# Designing a minibinder against a Methylobacterium DUF6894 domain-containing protein

Target sequence, possibly one domain of the protein: MPRFFFHLRHAPGPDGLARDPEGDALPGPGEARAHALAIARGLIARTRVHAVRDWFACTFEVTDEDDRPVMAVPFSDTVMADED

Starting minibinder, 70 residues: SAARYHLRIIMALVFEKAYRRYADEPERLEELVEKAAIRIEKRFEEGGPSAISSAADVKRVFDEVVRENQ

Folding the sequences together gives this model.
């Protein structure tokens, strides 16, 4: 089962990317997108605990095991998913 | 500081994945996360980004806390 890494982009440059050290084994890119949105919703829901200013400006930069880009999932997509 | 903000982002990510992985033990996980957060913040206060700066560093501290509380 392929492994996807959900790196969190919160600012430009290498110091603005929180790299995912473990990744998650998921069947494919559709599941990876769903997983990214689920993590993003959890982070947003716990925002008061973490004191992060604006999760909606963040993006998951998802890669495979070879560090190749698979997709970008903006945290703002969590809002659009509820309206479909 | 920028380094402290980055560390907060990393902690949020690492702990959120732990919450999802250990969803069947929520009270225990909350205790472990709180203990790990205190330890991480203390290491950053004492040594700055050279002491703790990456998701691997944060994960390592979380794993230490888990082992100590088995």
């Amino acid at each position: 089962m392929p492994r996807f890494f959900f790196h969190l982009r919160h600012a430009p440059g290498p110091d603005g990317l929180a790299r995912d050290p473990e990744g998650d084994a998921l069947p494919g890119p559709g599941e990876a997108r769903a997983h990214a949105l689920a993590i993003a919703r959890g982070l947003i829901a716990r925002t008061r605990v973490h004191a992060v200013r604006d999760w909606f400006a963040c993006t998951f930069e998802v890669t495979d095991e070879d560090d190749r880009p698979v997709m970008a999932v903006p945290f703002s997509d969590t809002v659009m998913a509820d309206e479909d | 500081s920028a380094a402290r903000y980055h560390l907060r982002i990393i902690m949020a990510l690492v702990f959120e994945k732990a919450y999802r992985r250990y969803a069947d033990e929520p009270e225990r996980l909350e205790e472990l996360v709180e203990k790990a957060a205190i330890r991480i913040e203390k290491r950053f206060e004492e040594g700055g980004p050279s002491a703790i700066s990456s998701a691997a560093d944060v994960k390592r501290v979380f794993d230490e806390v888990v082992r100590e509380n088995q």

The binder's first helix lies across a hydrophobic patch formed by target L8, W55 and F60. Around the patch sit target H10, a helix carrying I39, G42, L43 and R46, and an acidic loop carrying D20, E22 and D24. The binder's third helix meets that loop at target P21 and E22.

All structures and binding outcomes here are computed, and none is measured. Each variant makes substitutions in the template, the best binder design so far.

## 1. I9→V and K59→L

Binder I9 rests against target L8, H10, V52 and W55, while K59, on the third helix, forms a salt bridge with target E22. With both substitutions, the binder's predicted hold on the target tightens.

The smaller V9 keeps target L8 and H10, and L59 lies against target P21 and E22. Binder L13 also reaches target A18. Better nonpolar packing may outweigh the lost salt bridge, though neither substitution can be credited alone. This variant becomes the template.

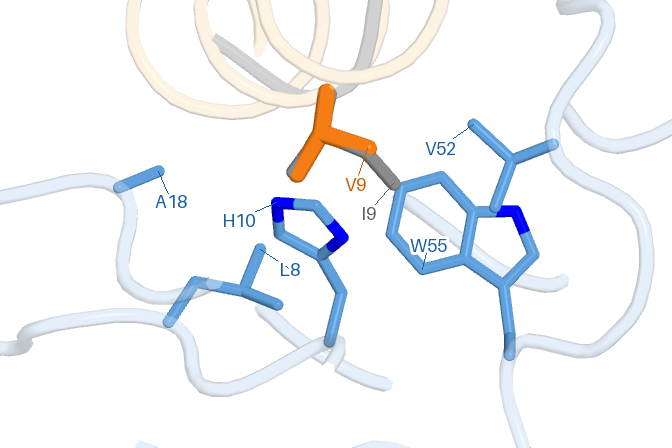
I9→V beside target L8, H10, V52 and W55, with the old side chain gray, the new one orange and target residues blue. These views use one predicted model apiece and draw its polar contacts as dashes; the description keeps to bonds found in a majority of the models.

## 2. E16→R and K17→A

Binder E16 touches target I39, G42 and L43 and pairs with R46, while binder K17 pairs with target D20 and D24. According to the model, these substitutions likely diminish binding greatly.

The binder shifts position, with R16 hydrogen-bonding to the target F6 backbone and touching D20 and I39. A17 makes no lasting contact. Losing the salt bridges on both sides of the patch is a plausible cause. The template stays.

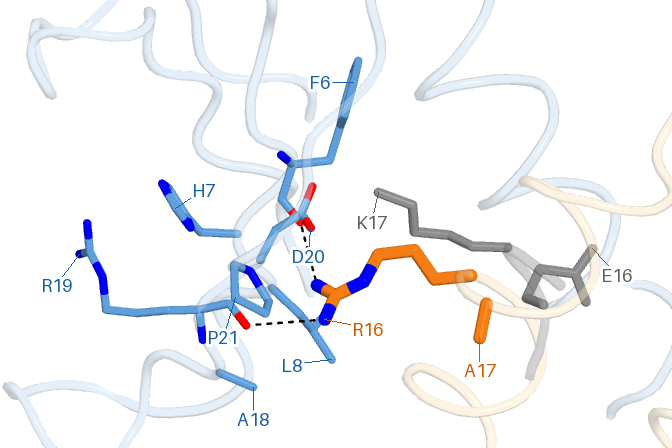
E16→R and K17→A with target F6, L8 and D20.

## 3. R20→M and R21→H

Binder R20 only brushes target H35, A38 and I39, while R21 forms salt bridges with target E22 and D24. Predicted binding by this variant resembles that of the template.

M20 settles against target H35 and I39, and H21 has no steady partner. Either the salt bridges matter little or the added packing offsets their loss. Neither substitution is kept.

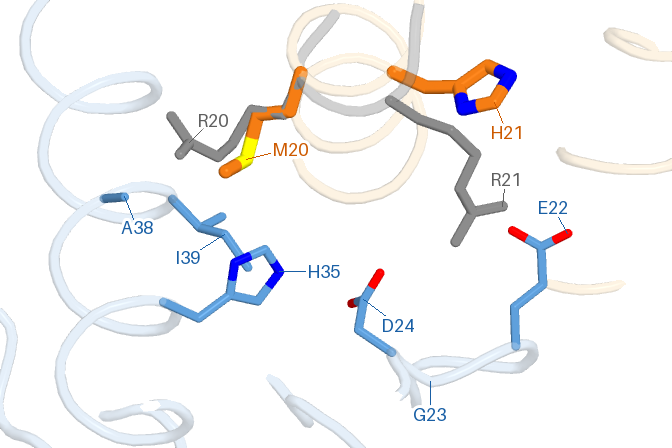
R20→M and R21→H with target E22, D24, H35 and I39.

## 4. H6→R and V9→I

Binder H6 hydrogen-bonds to target H10 and the D15 backbone and touches L17 and A18. Binder V9 contacts target L8 and H10. Once the substitutions are made, the modelled interaction is preserved at about the template's level.

R6 retains only target D15, while I9 adds target W55. The histidine's hydrogen bonds appear dispensable, unless the isoleucine compensates for them. The template is unchanged.

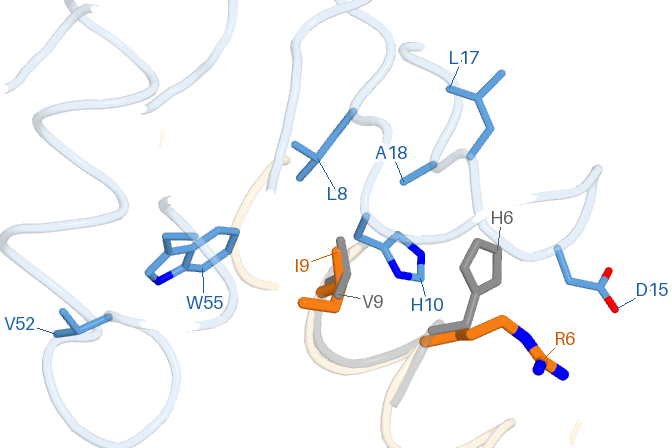
H6→R and V9→I with target L8, H10, D15 and W55.

## 5. V9→T and K17→H

Binder V9 sits on target L8 and H10, and K17 bridges target D20 and D24. Modelled with the target, this variant is seemingly a much weaker binder.

No reliable bound arrangement emerges. Threonine would bring a hydroxyl to the hydrophobic patch, and a short, mostly neutral histidine would pair poorly with the aspartates, so both may contribute. Both are dropped.

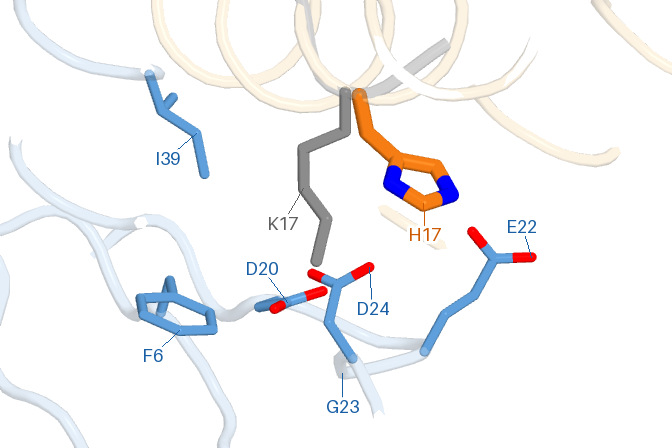
K17→H near target D20 and D24, with the variant laid onto the template's pose.

## 6. V9→T and R21→Y

Binder V9 again starts against target L8 and H10, with R21 paired to target E22 and D24. With these substitutions, the computed hold on the target loosens.

T9 keeps the same neighbours, whereas Y21 makes no stable contact. The cost could come from a polar group beside target L8, from the missing salt bridges, or both. The tolerated loss of R21 in variant 3 points tentatively to threonine. The template stands.

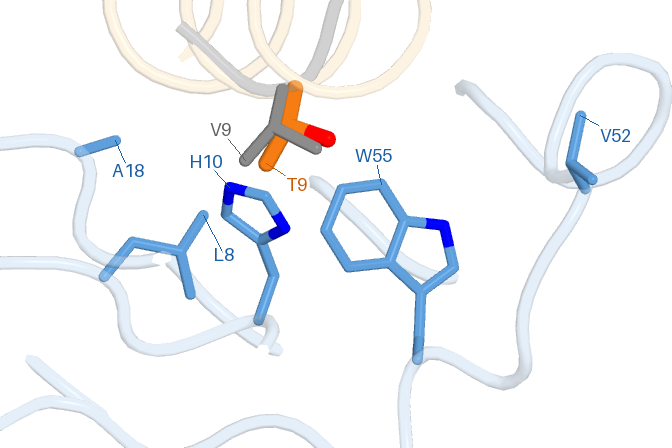
V9→T with target L8, H10 and W55.

## 7. A12→G and E16→R

Binder A12 touches target W55, and E16 lies along the target helix, paired with R46. The model indicates that this combination likely reduces binding sharply.

G12 only grazes target L43 and W55. R16 turns to target D20 and D24, and binder L13 loses target L8 and F60. The new salt bridges apparently cannot make up for disrupted central packing, and glycine may also destabilize the binder's helix. Neither substitution is retained.

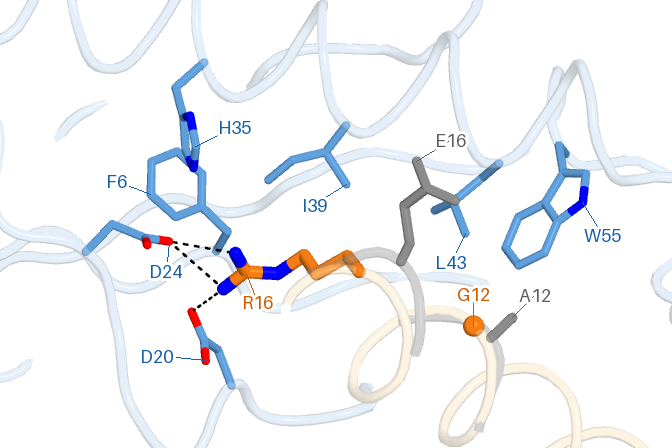
A12→G and E16→R with target D20, D24, L43 and W55.

## 8. R8→Y and E16→D

Binder R8 scarcely reaches target A51, while E16 spans target I39, G42, L43 and R46. Predicted binding by this variant trails far behind that of the template.

Y8 rests on target A51. D16 keeps target L43 and the salt bridge to R46 but loses I39 and G42. This suggests that glutamate's length matters as well as its charge, although the tyrosine could share the blame. The template stays.

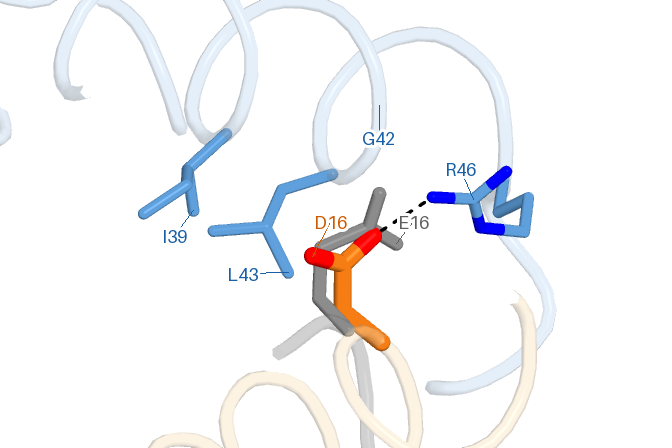
E16→D with target I39, G42, L43 and R46.

## 9. L13→Y and R20→E

Binder L13 occupies the middle of the interface against target L8, A18 and F60, and R20 skims the target helix. Once both substitutions are made, the predicted interaction is strengthened.

Y13 keeps target L8 and F60, trades A18 for I39 and hydrogen-bonds to the F6 backbone. Binder E16 also packs against target R46. Since E20 hardly meets the target, tyrosine's combination of ring packing and a satisfied hydroxyl is the likelier explanation, though it is not tested alone. Both substitutions enter the template.

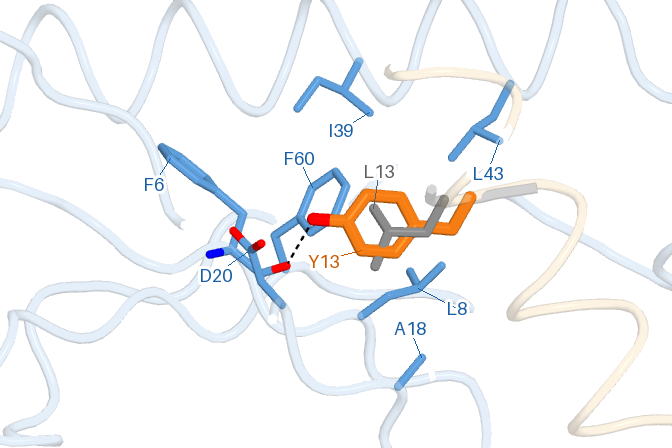
L13→Y with target F6, L8, I39 and F60.

## 10. E20→Q and A55→W

Binder E20 lightly touches target H35 and I39, and A55, on the third helix, rests on target P21. In the modelled complex, this variant seems about as good a binder as the template.

Q20 hydrogen-bonds to the target A38 backbone and contacts I39. W55 finds only target P21 despite its bulk, and binder L59 loses target E22. Gains and losses at the rim may cancel. Neither substitution is carried forward.

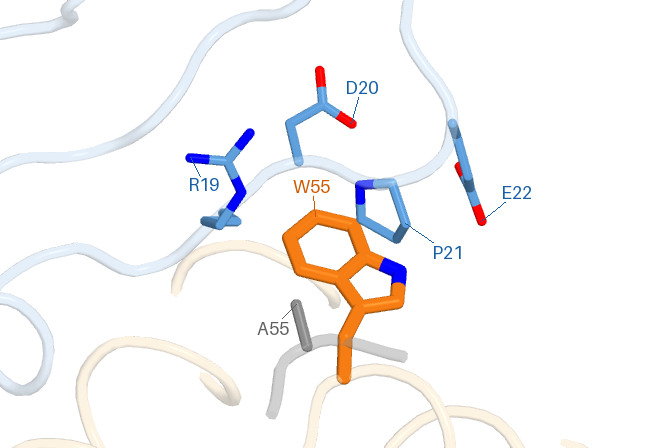
A55→W with target D20, P21 and E22.

## 11. V9→L and E16→D

Binder V9 contacts target L8 and H10, while E16 meets target G42, L43 and R46. With these substitutions, the binder's expected hold loosens greatly.

The model cannot place the binder with confidence. Shortening E16 also accompanies the large predicted loss in variant 8, making aspartate a suspect, but the larger leucine might crowd position 9 too. The template is kept.

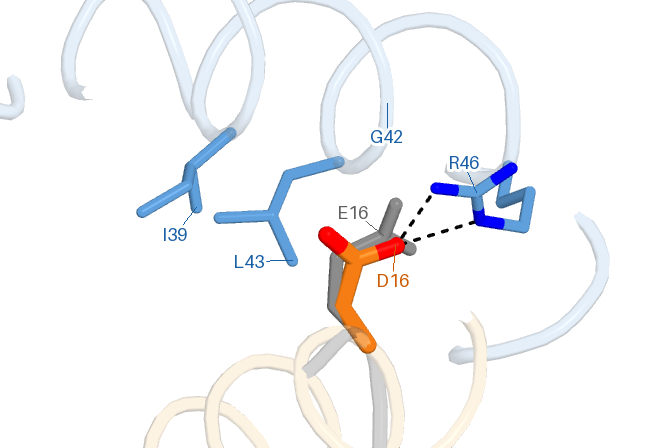
E16→D with target I39, G42, L43 and R46.

## 12. K17→H and L59→E

Binder K17 pairs with target D20 and D24, and L59 leans on target E22. From what the model says, these substitutions likely diminish binding by a wide margin.

H17 touches target I39 but forms no salt bridge. E59 contacts target P21 and puts a negative charge close to E22. Removing a positive charge and adding a negative one probably both work against the target's acidic loop. Both are discarded.

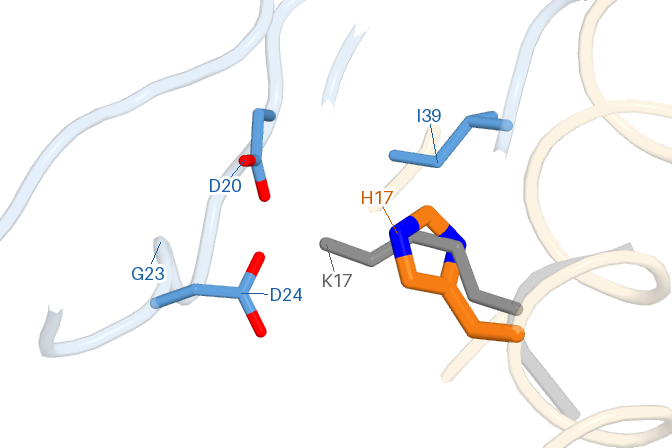
K17→H with target D20, D24 and I39.

## 13. I10→K and Y13→N

Binder I10 covers target A18, while Y13 fits among target L8, I39 and F60 and bonds to the F6 backbone. Computed binding by this variant falls far short of the template's.

The complex is too uncertain to assign contacts. Asparagine is probably too short and polar to replace the ring, and lysine introduces charge at a nonpolar contact. Their effects cannot be separated, and the template stands.

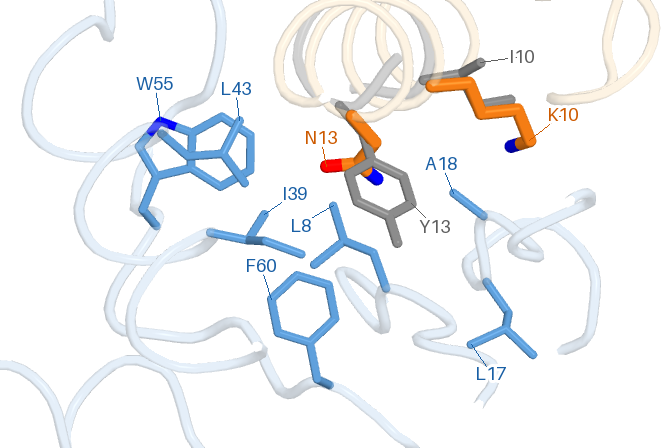
I10→K and Y13→N near target L8, A18, I39 and F60, with the variant laid onto the template's pose.

## 14. A12→V and E20→Y

Binder A12 sits against target W55, and E20 grazes target H35 and I39. Once these substitutions are made, the modelled interaction is undermined.

V12 keeps target W55 and adds T47, while Y20 merely brushes target A38. The contacts do not explain the decline, though valine's branched side chain may suit the helix less well than alanine. Neither substitution is kept.

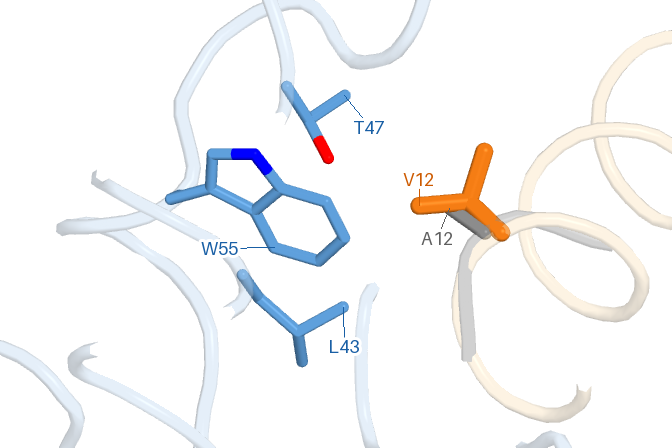
A12→V with target L43, T47 and W55.

## 15. K17→R and Y19→R

Binder K17 forms salt bridges with target D20 and D24, and Y19 lies against target R46. Modelled in complex with the target, this variant is seemingly a stronger binder.

Binder R17 preserves the salt bridges and adds packing against target I39. Binder R19 still touches target R46, despite their like charges. Arginine's longer reach and broad charged group at position 17 offer the readier explanation, but the substitutions are only tested together. This variant becomes the template.

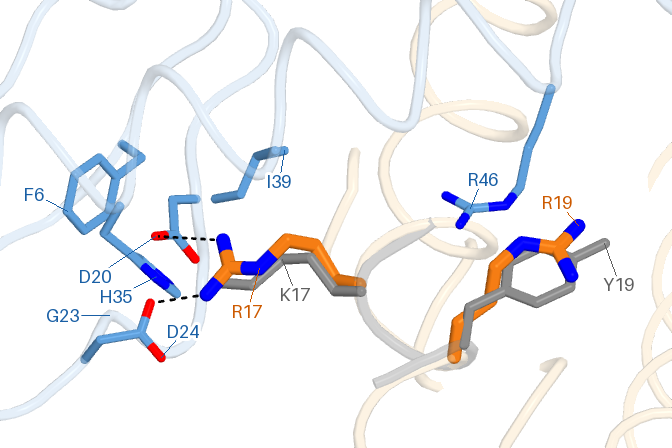
K17→R and Y19→R with target D20, D24, I39 and R46.

## 16. Y13→V and E16→F

Binder Y13 contacts target L8, I39, F60 and the F6 backbone, while E16 touches target G42 and L43 and pairs with R46. With both replaced, the predicted hold on the target loosens sharply.

V13 scarcely reaches target L8 and L43. F16 spreads over target I39, G42, L43 and R46 but cannot form a salt bridge. Its packing apparently fails to offset the lost tyrosine contacts and charge pairing. The template stays.

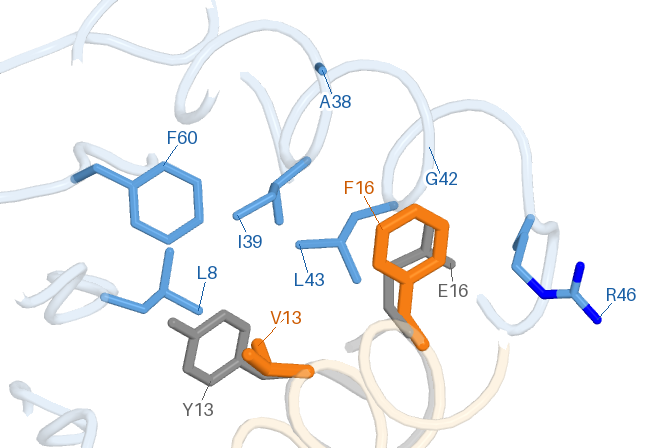
Y13→V and E16→F with target L8, L43, R46 and F60.

## The best design and what the target favors

Variant 15 is the best overall, carrying I9→V, L13→Y, K17→R, Y19→R, R20→E and K59→L. It is predicted to bind far better than the starting design, and its interface is modelled with confidence.

Final sequence: SAARYHLRVIMAYVFERARERYADEPERLEELVEKAAIRIEKRFEEGGPSAISSAADVLRVFDEVVRENQ

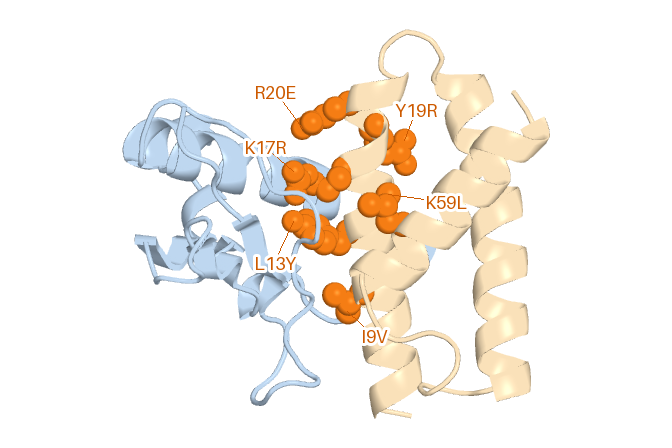
The whole final complex, with the target pale blue, the binder pale orange and side chains that differ from the start as orange spheres.

The predictions favor an interface built on binder positions 13, 16 and 17, although paired substitutions leave each individual preference an inference. Position 13 suits tyrosine, which packs against target L8, I39 and F60 and hydrogen-bonds to the F6 backbone. Position 16 suits glutamate, long enough to lie along the target helix while pairing with R46. Position 17 suits a long, positive side chain facing target D20 and D24, with arginine in the best design.

Around this core, the predictions favor valine or isoleucine at binder position 9, isoleucine at 10, alanine at 12 and leucine at 59. Positions 6, 20, 21 and 55 appear more permissive, and extra contacts at the rim need not improve predicted binding.

The predictions disfavor a small residue at 13, aspartate, arginine or phenylalanine at 16, and loss of the positive charge at 17. More tentatively, they argue against threonine or leucine at 9, glycine or valine at 12, and a negative charge at 59 beside target E22.